# Side chains at the interface of a minibinder and a Rotaria ADP ribosyltransferase domain

The target is an ADP ribosyltransferase domain-containing protein from unclassified Rotaria, possibly a single domain of it: MMEIDFIISIGFFIRDLHKHIVKSHKEQYVEQVHTKPFTVYRGQGMSKAAFDQMQKTQGELLPFNNFLSTSMHSQVSLNFARETMESSDLIGILFVMKIDPSISLTPFADTRNVSYFEGEEEILFAMHSIFRIGSMKQINGNNRLWQIDLILYQ

The starting design is a minibinder of 73 residues: SLAEFERNLMDLFKKIKEGIDEVKKRGPVTLDDGLAIFVKVARADPKYKDVTTFLYEQFNPSEILKLAIYMNQ

Backbone model:
């Protein structure tokens, strides 16, 4: 059972992020000329069971139930996916995510100007972002390190 | 136990925040700096294995580091 202070703190963090993303998205993409489609990256781990399920559902929708930090630079995301594979029993995943601001209804924000980390080109997506699962392929022939192409749905 | 998991997670975040603060004394912190700190702290003690597996599965490095900072403000 989590401590009540921990749960409350996560709740405040999530709420503050949501408010910021919605406001920034409006300013960046709703009130300005459309930008071109772009690609962002996310590295993380996935259990073997969850990965196997995702393979069976290729072409279907994949929701992300948390706020979703992404980067416009692939190398740090790939490094994290590799570290995940090496330091755990998880499958290392590099998500390659294609974003079309002109047709998307999901709020997201470019946070480069307010990023805590120097040189981070972060795009932050609201909770409940939904993507369509595209191609899935091994990286360097490694069956525990995969690239998964995602297309922002809506 | 859940209490032990939470205690180890918060201890891990504290050590990550301390490492970030140390690097920040010498200049801006990059995401690569933060990842190196996370890996070093996570590997220092096997008691972190379950919490780091949870973090690897749920979050990317930017999110992990920001949580560590947020929880230790």
């Amino acid at each position: 059972m989590m401590e009540i202070d921990f749960i409350i703190s996560i709740g405040f963090f999530i709420r503050d992020l949501h408010k910021h993303i919605v406001k920034s998205h409006k300013e960046q993409y709703v009130e300005q000329v459309h930008t071109k489609p772009f690609t962002v990256y996310r590295g993380q781990g996935m259990s073997k069971a969850a990965f196997d399920q995702m393979q069976k559902t290729q072409g279907e929708l994949l929701p992300f139930n948390n706020f979703l930090s992404t980067s416009m630079h692939s190398q740090v995301s790939l490094n994290f996916a590799r570290e995940t594979m090496e330091s755990s029993d998880l499958i290392g995943i590099l998500f390659v995510m294609k974003i079309d601001p002109s047709i998307s209804l999901t709020p997201f924000a470019d946070t480069r100007n307010v990023s805590y980390f120097e040189g981070e080109e972060e795009i932050l997506f609201a909770m409940h972002s939904i993507f369509r699962i595209g191609s899935m392929k091994q990286i360097n022939g490694n069956n525990r390190l995969w690239q998964i192409d995602l297309i922002l749905y809506q | 136990s859940l209490a032990e998991f939470e205690r180890n997670l918060m201890d891990l975040f504290k050590k990550i925040k301390e490492g970030i603060d140390e690097v920040k004394k010498r200049g801006p912190v990059t995401l690569d700096d933060g990842l190196a700190i996370f890996v070093k702290v996570a590997r220092a003690d096997p008691k972190y294995k379950d919490v780091t597996t949870f973090l690897y599965e749920q979050f990317n490095p930017s999110e992990i580091l920001k949580l560590a900072i947020y929880m230790n403000q």

The site on the target offers aromatic surfaces at F6, F13 and F80, all in helices, and at Y116 and F117 in a loop. Its polar groups include R42 and the backbones of G45 and S69 in strands, along with the acidic E83, E120 and E122.

All structures and binding outcomes here are computed predictions, not measurements. Each mutant is made from the incumbent, the best design so far, and compared with it.

## L9V

L9, in the binder's first helix, rests against target F6. What happens when the shorter valine takes its place?

Result: The replacement is predicted to weaken binding. V9 still meets target F6, so a lost partner is not the explanation. Valine may cover the ring less well, and its branching near the backbone is less suited to a helix.

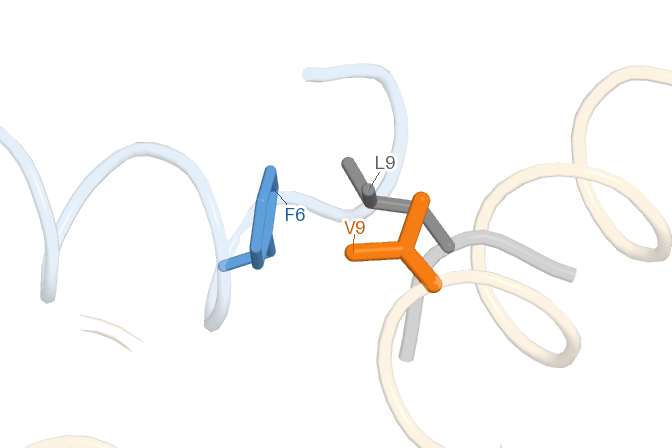
L9V beside target F6, with the old side chain gray, the new one orange and target residues blue. Only one of the repeated predictions is pictured each time, with dashes for its possible hydrogen bonds; the description keeps to bonds found in a majority of the models.

## E63W

E63, in the binder's fourth helix, forms a salt bridge with target R42 and lies against target S69, hydrogen bonding to its backbone. How does a large aromatic tryptophan fare here?

Result: The modelled interaction gets much weaker, and the binder has no reliable placement. Tryptophan lacks both the negative charge and the hydrogen bond acceptors of glutamate, a likely reason for the loss.

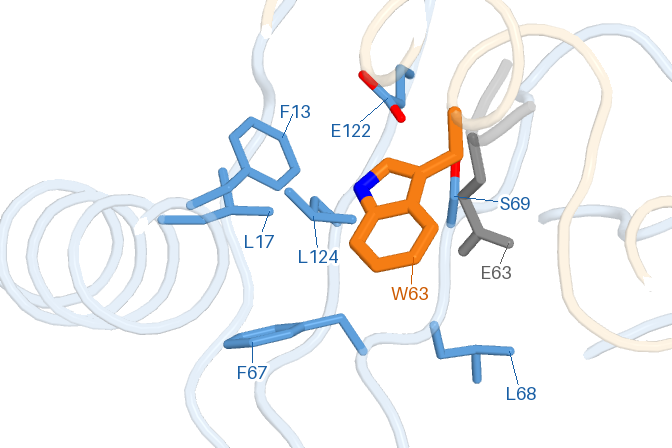
E63W with target F13, L17, F67, S69 and E122.

## L35A

In the binder's second helix, L35 leans on target F80. What follows from trimming it to alanine?

Result: Binding is predicted to weaken, and the arrangement of the complex becomes uncertain. A lone methyl group probably leaves unfilled some of the space that leucine occupies beside the ring.

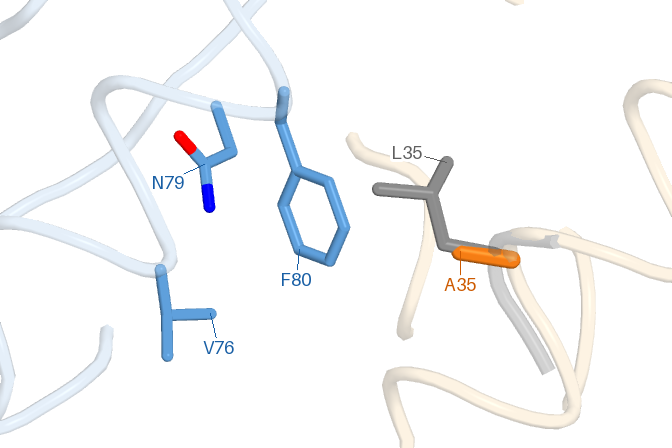
L35A near target V76, N79 and F80.

## M71F

M71, near the end of the binder's fourth helix, touches target S9 and I10. Does exchanging its flexible chain for a phenylalanine ring matter?

Result: Predicted binding is about the same, and the incumbent stays. F71 keeps those partners and adds target F6, while binder K66 reaches target Y116. Added contacts evidently need not mean a stronger modelled interaction.

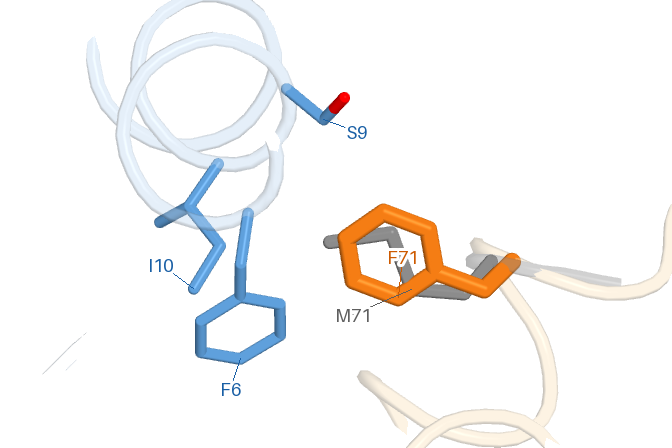
M71F with target F6, S9 and I10.

## L2I and T30Y

Binder L2, in the first helix, grazes target M1, and binder T30, in a loop, brushes target F117 and E118. What do isoleucine and tyrosine, respectively, do at these margins?

Result: Together they are predicted to impair binding, leaving no dependable docking. Such faint original contacts do not explain the loss, and neither replacement can be singled out.

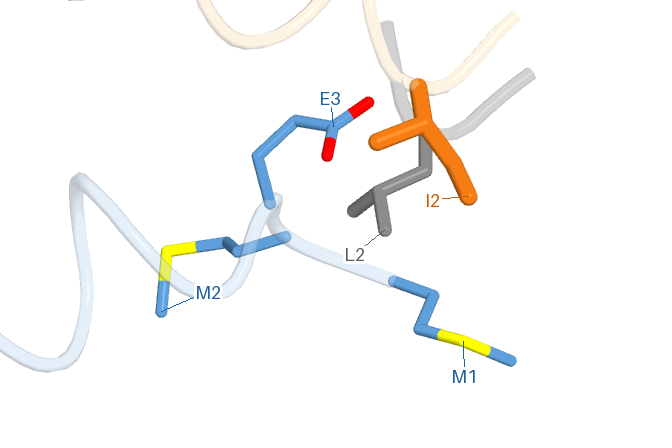
L2I near target M1, M2 and E3.

## E63M and Y70R

In the binder's fourth helix, E63 pairs with target R42, and Y70 lies against target F13. What if the acid becomes methionine and the ring becomes arginine?

Result: The pair is predicted to weaken binding greatly, and no trustworthy complex emerges. Losing the salt bridge would fit the E63W outcome, although giving up the aromatic contact may contribute.

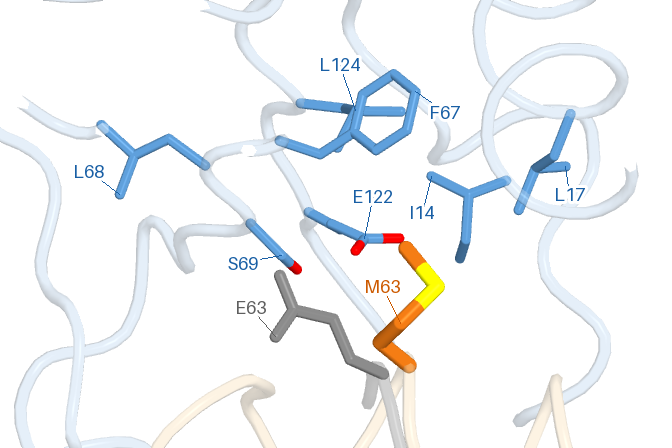
E63M with target I14, L17, F67, S69 and E122.

## N60L

N60, in the loop before the binder's fourth helix, sits against target R42 and S69 and hydrogen bonds to the latter's backbone. How does leucine, similar in size but nonpolar, compare?

Result: The modelled interaction becomes far weaker, with the binder's position unresolved. Leucine's side chain cannot hydrogen bond, so it may leave a polar group of the target's backbone covered but unpartnered.

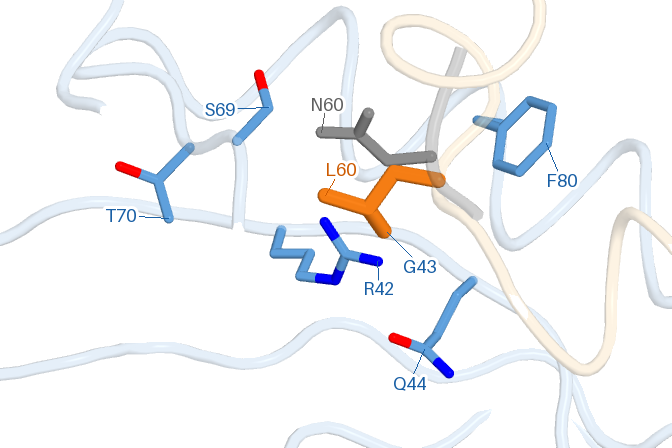
N60L laid onto the incumbent's pose, with target R42, G43, Q44, S69, T70 and F80.

## Y56F and E63M

Y56, in the binder's third helix, nestles among target F80, E83, T84 and S87, and its backbone bonds to that of target G45. Binder E63 engages target R42 and S69. What comes of removing the tyrosine's hydroxyl while turning the glutamate into methionine?

Result: This mutant is predicted to impair binding severely and cannot be placed with confidence. It shares E63M with an earlier large loss, making that replacement the likelier cause, but the effect of Y56F alone is unknown.

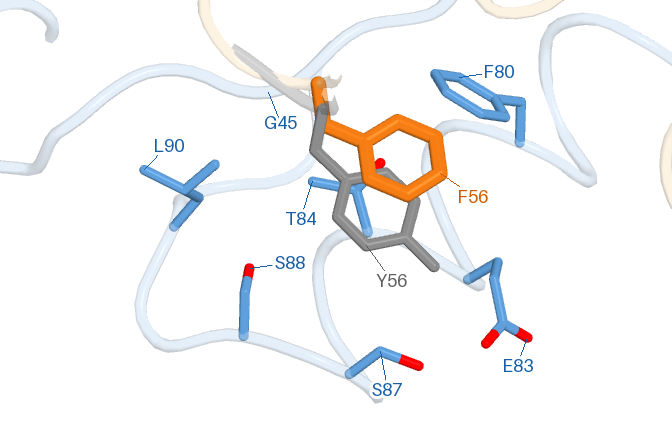
Y56F laid onto the incumbent's pose, with target G45, F80, E83, T84 and S87.

## L35Y

Binder L35, in the second helix, contacts target F80. What happens when tyrosine offers that ring an aromatic neighbor?

Result: The modelled interaction gets weaker. Y35 touches target F80 and E83, but binder L31 loses target V76 and binder Y56 loses target E83. The larger ring may displace its neighbors, which, taken with L35A, suggests that leucine is about the size that fits.

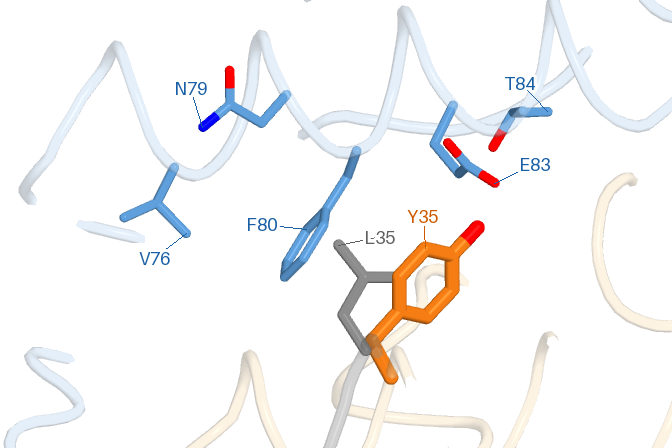
L35Y among target V76, N79, F80, E83 and T84.

## K24I and E63M

K24, in the binder's first helix, hydrogen bonds to target Y116, while binder E63 bridges to target R42. How does the design respond when they become the nonpolar isoleucine and methionine?

Result: Predicted binding weakens sharply, and there is no settled binding geometry. Both polar side chains are gone, so their effects cannot be separated, though the recurrence of E63M points toward the missing carboxylate.

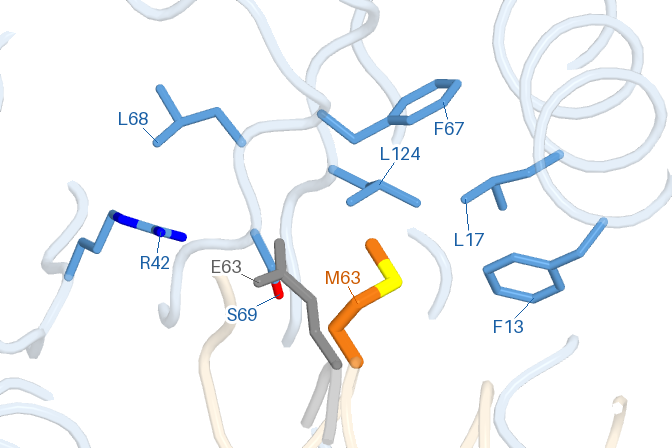
E63M with target F13, L17, R42, F67 and S69.

## E6D and L35K

E6, in the binder's first helix, touches target M2 and F6 and sits near the like charge of target E3. Binder L35 rests on target F80. What is the effect of shortening the acid to aspartate and turning the leucine into lysine?

Result: The combination is predicted to weaken binding. D6 holds no steady contact, while K35 keeps target F80 and forms a salt bridge with target E83. Binder L31 and N60 gain target F80, but L31 leaves target V76, and binder V39 and R43 both lose target E83. The new salt bridge may simply displace the one R43 made, though either replacement could account for the outcome.

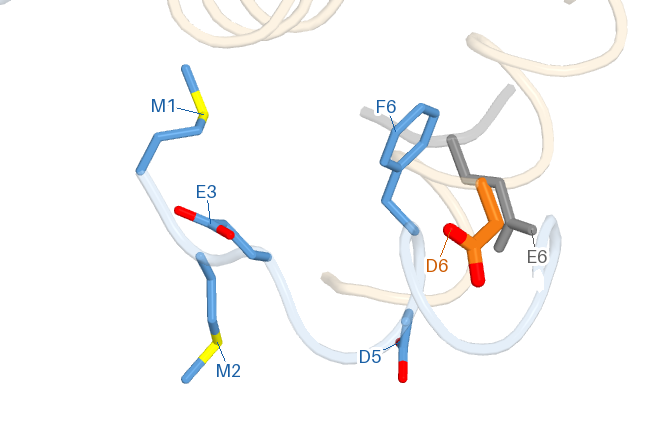
E6D near target M1, M2, E3, D5 and F6.

## V29I

V29, in the loop after the binder's first helix, lies against target F117 and shares a backbone hydrogen bond with target E118. What difference does isoleucine's extra carbon make?

Result: The replacement is predicted to strengthen binding, and this mutant becomes the incumbent. I29 preserves the old contacts and also reaches target Y116. It probably covers the aromatic loop more fully while keeping valine's branched shape near the backbone.

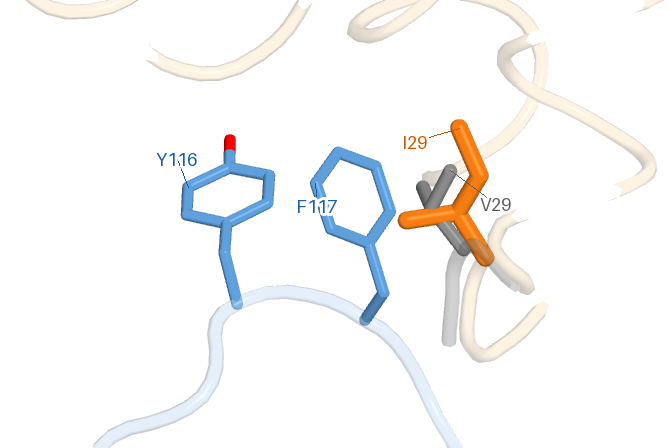
V29I beside target Y116 and F117.

## L2R and P61L

In the incumbent, binder L2 touches target E3, and binder P61, at the start of the fourth helix, meets target F80. What happens with arginine at the former position and leucine at the latter?

Result: The modelled interaction gets much stronger, and both replacements join V29I in the incumbent. R2 only skims target E3, while L61 stays on target F80. Binder K49 gains a hydrogen bond to the backbone of target S87, and binder F54 reaches target M2. Binder L35 leaves target F80, and binder E6 and S62 lose hydrogen bonds to target E3 and E122, respectively. Leucine may fit the ring better than proline, but this mutant alone cannot assign the credit.

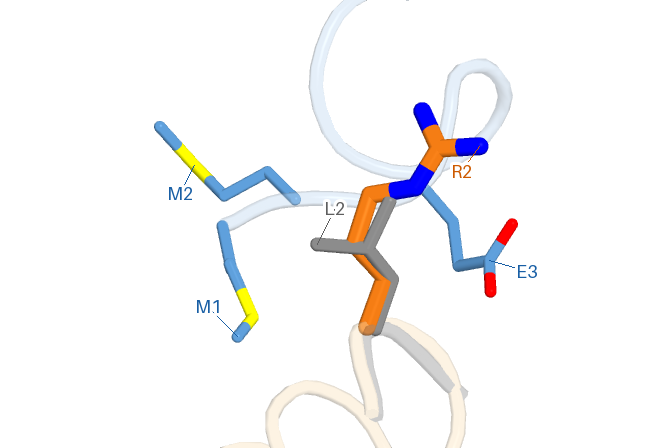
L2R near target M1, M2 and E3.

## D32E and Y56D

D32, in the binder's second helix, has only glancing contact with target V76 and N79, whereas binder Y56 fits against target F80, E83, T84 and S87. What if the aspartate lengthens to glutamate and the tyrosine becomes aspartate?

Result: These replacements are predicted to impair binding greatly, and the binder finds no convincing position. Y56D is the plausible cause, since it removes a broad ring and puts negative charge near target E83, but its effect is not isolated.

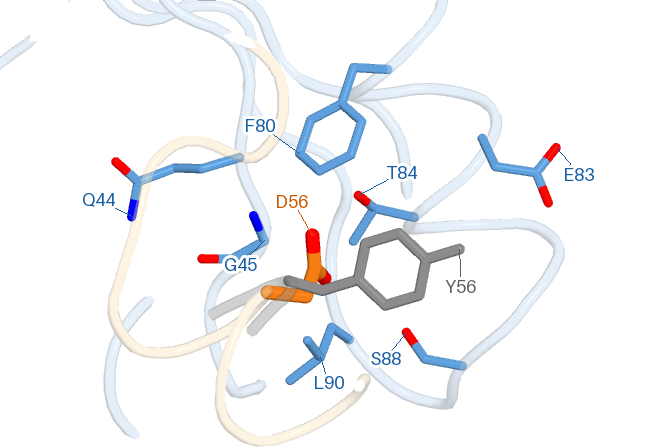
Y56D laid onto the incumbent's pose, with target G45, F80, E83, T84 and L90.

## R2L

Binder R2, in the first helix, scarcely reaches target E3. What does restoring leucine do?

Result: The modelled interaction is essentially unchanged, so the incumbent keeps R2. L2 lies against target M1 and M2. Because the arginine proves dispensable, the earlier large gain appears to come from P61L.

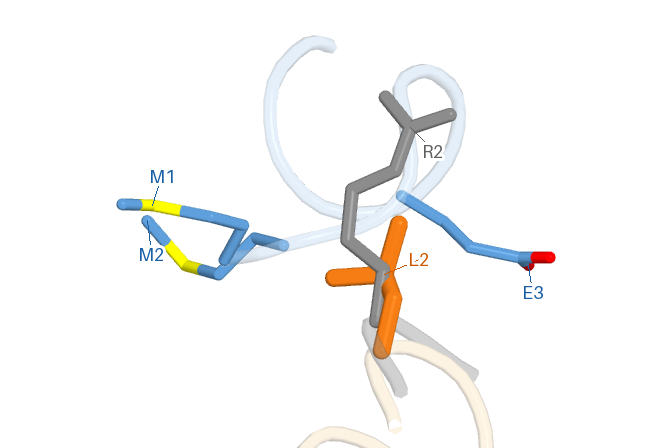
R2L near target M1, M2 and E3.

## F5A and F38Y

F5, in the binder's first helix, makes no lasting contact with the target, while F38, in its second, touches target F80. What follows from cutting F5 to alanine and giving F38 the hydroxyl of tyrosine?

Result: Binding is predicted to become far weaker, with no well-defined complex. The hydroxyl may be unwelcome in a nonpolar contact, or F5 may support the binder's own fold. This mutant cannot distinguish those explanations.

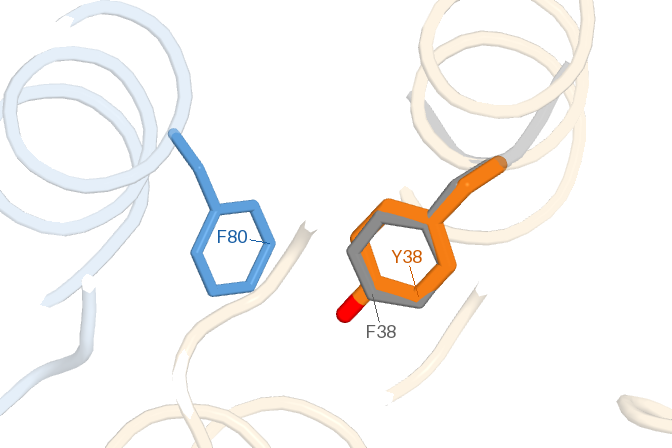
F38Y laid onto the incumbent's pose, beside target F80.

## I29M and T52A

The binder's loop residue I29 covers target Y116 and F117 and bonds through its backbone to target E118. Binder T52, in the third helix, has no regular target partner. How do methionine and alanine, respectively, compare?

Result: Predicted binding stays about level, and the incumbent is retained. M29 keeps target F117 and the backbone bond, but it loses target Y116, as do binder I20 and K24. Meanwhile binder R2 gains target M2, and binder L35 gains target F80 and E83. These shifts may offset one another.

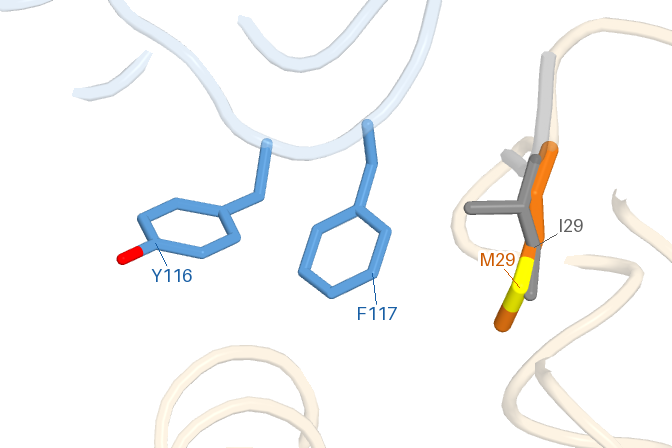
I29M beside target Y116 and F117.

## R2L and E63S

Binder R2 lightly brushes target E3. Binder E63 bridges to target R42, touches target F67 and S69, and bonds to the latter's backbone. What happens when R2 returns to leucine and E63 becomes a small, polar serine?

Result: The mutant is predicted to weaken binding greatly. L2 only grazes target E3, S63 retains just target F67, and binder Y56 loses target E83. Since R2L alone changes little, E63S appears responsible. Polarity seems insufficient without glutamate's reach and charge.

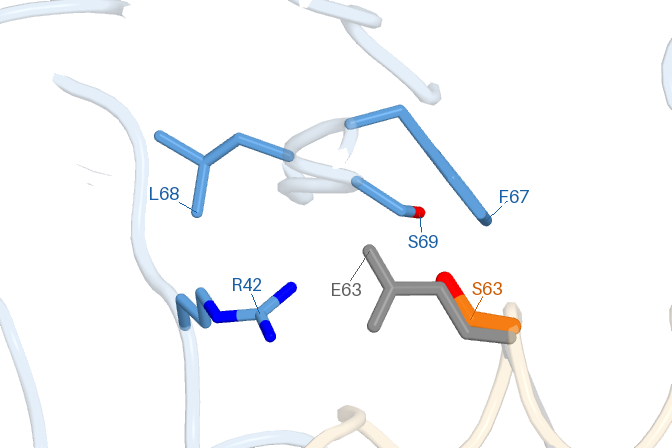
E63S with target R42, F67, L68 and S69.

## The design with L2R, V29I and P61L

The best design overall carries L2R, V29I and P61L. It is predicted to bind far more strongly than the starting design, and its interface is modelled with confidence.

Its sequence is: SRAEFERNLMDLFKKIKEGIDEVKKRGPITLDDGLAIFVKVARADPKYKDVTTFLYEQFNLSEILKLAIYMNQ

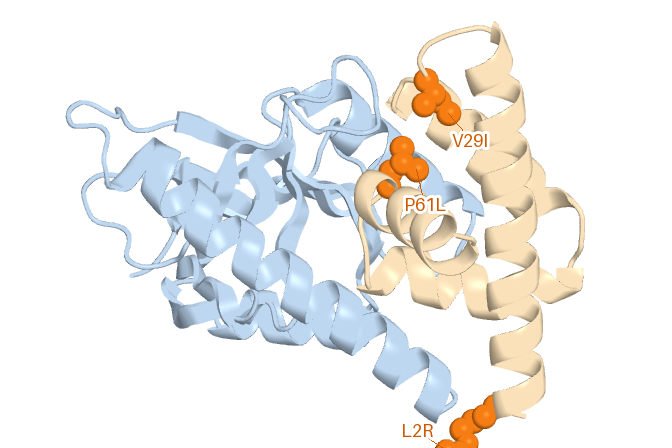
The whole final complex, with the target pale blue, the binder pale orange and the side chains that differ from the start as orange spheres.

## What this target wants from a binder

The predictions favor precise polar partners for target R42 and S69: glutamate at binder position 63 for the salt bridge and a hydrogen bond to the target's backbone, and asparagine at 60 for its own bond to that backbone.

Around target F80 they favor well-fitted hydrophobic side chains, notably leucine over proline at binder position 61. Leucine is also preferred at 35, although in the final design it rests on target N79. The rings of binder Y56 and F38 seem worth keeping, on the evidence of paired replacements only. Elsewhere, isoleucine at binder position 29 suits target Y116 and F117 better than valine, and leucine at 9 suits target F6.

The predictions argue against removing the charge at binder position 63, making 60 nonpolar, shrinking 9 or 35, and crowding 35 with a ring. They are largely indifferent to leucine or arginine at 2 and to methionine or phenylalanine at 71, where added contacts bring no clear predicted gain.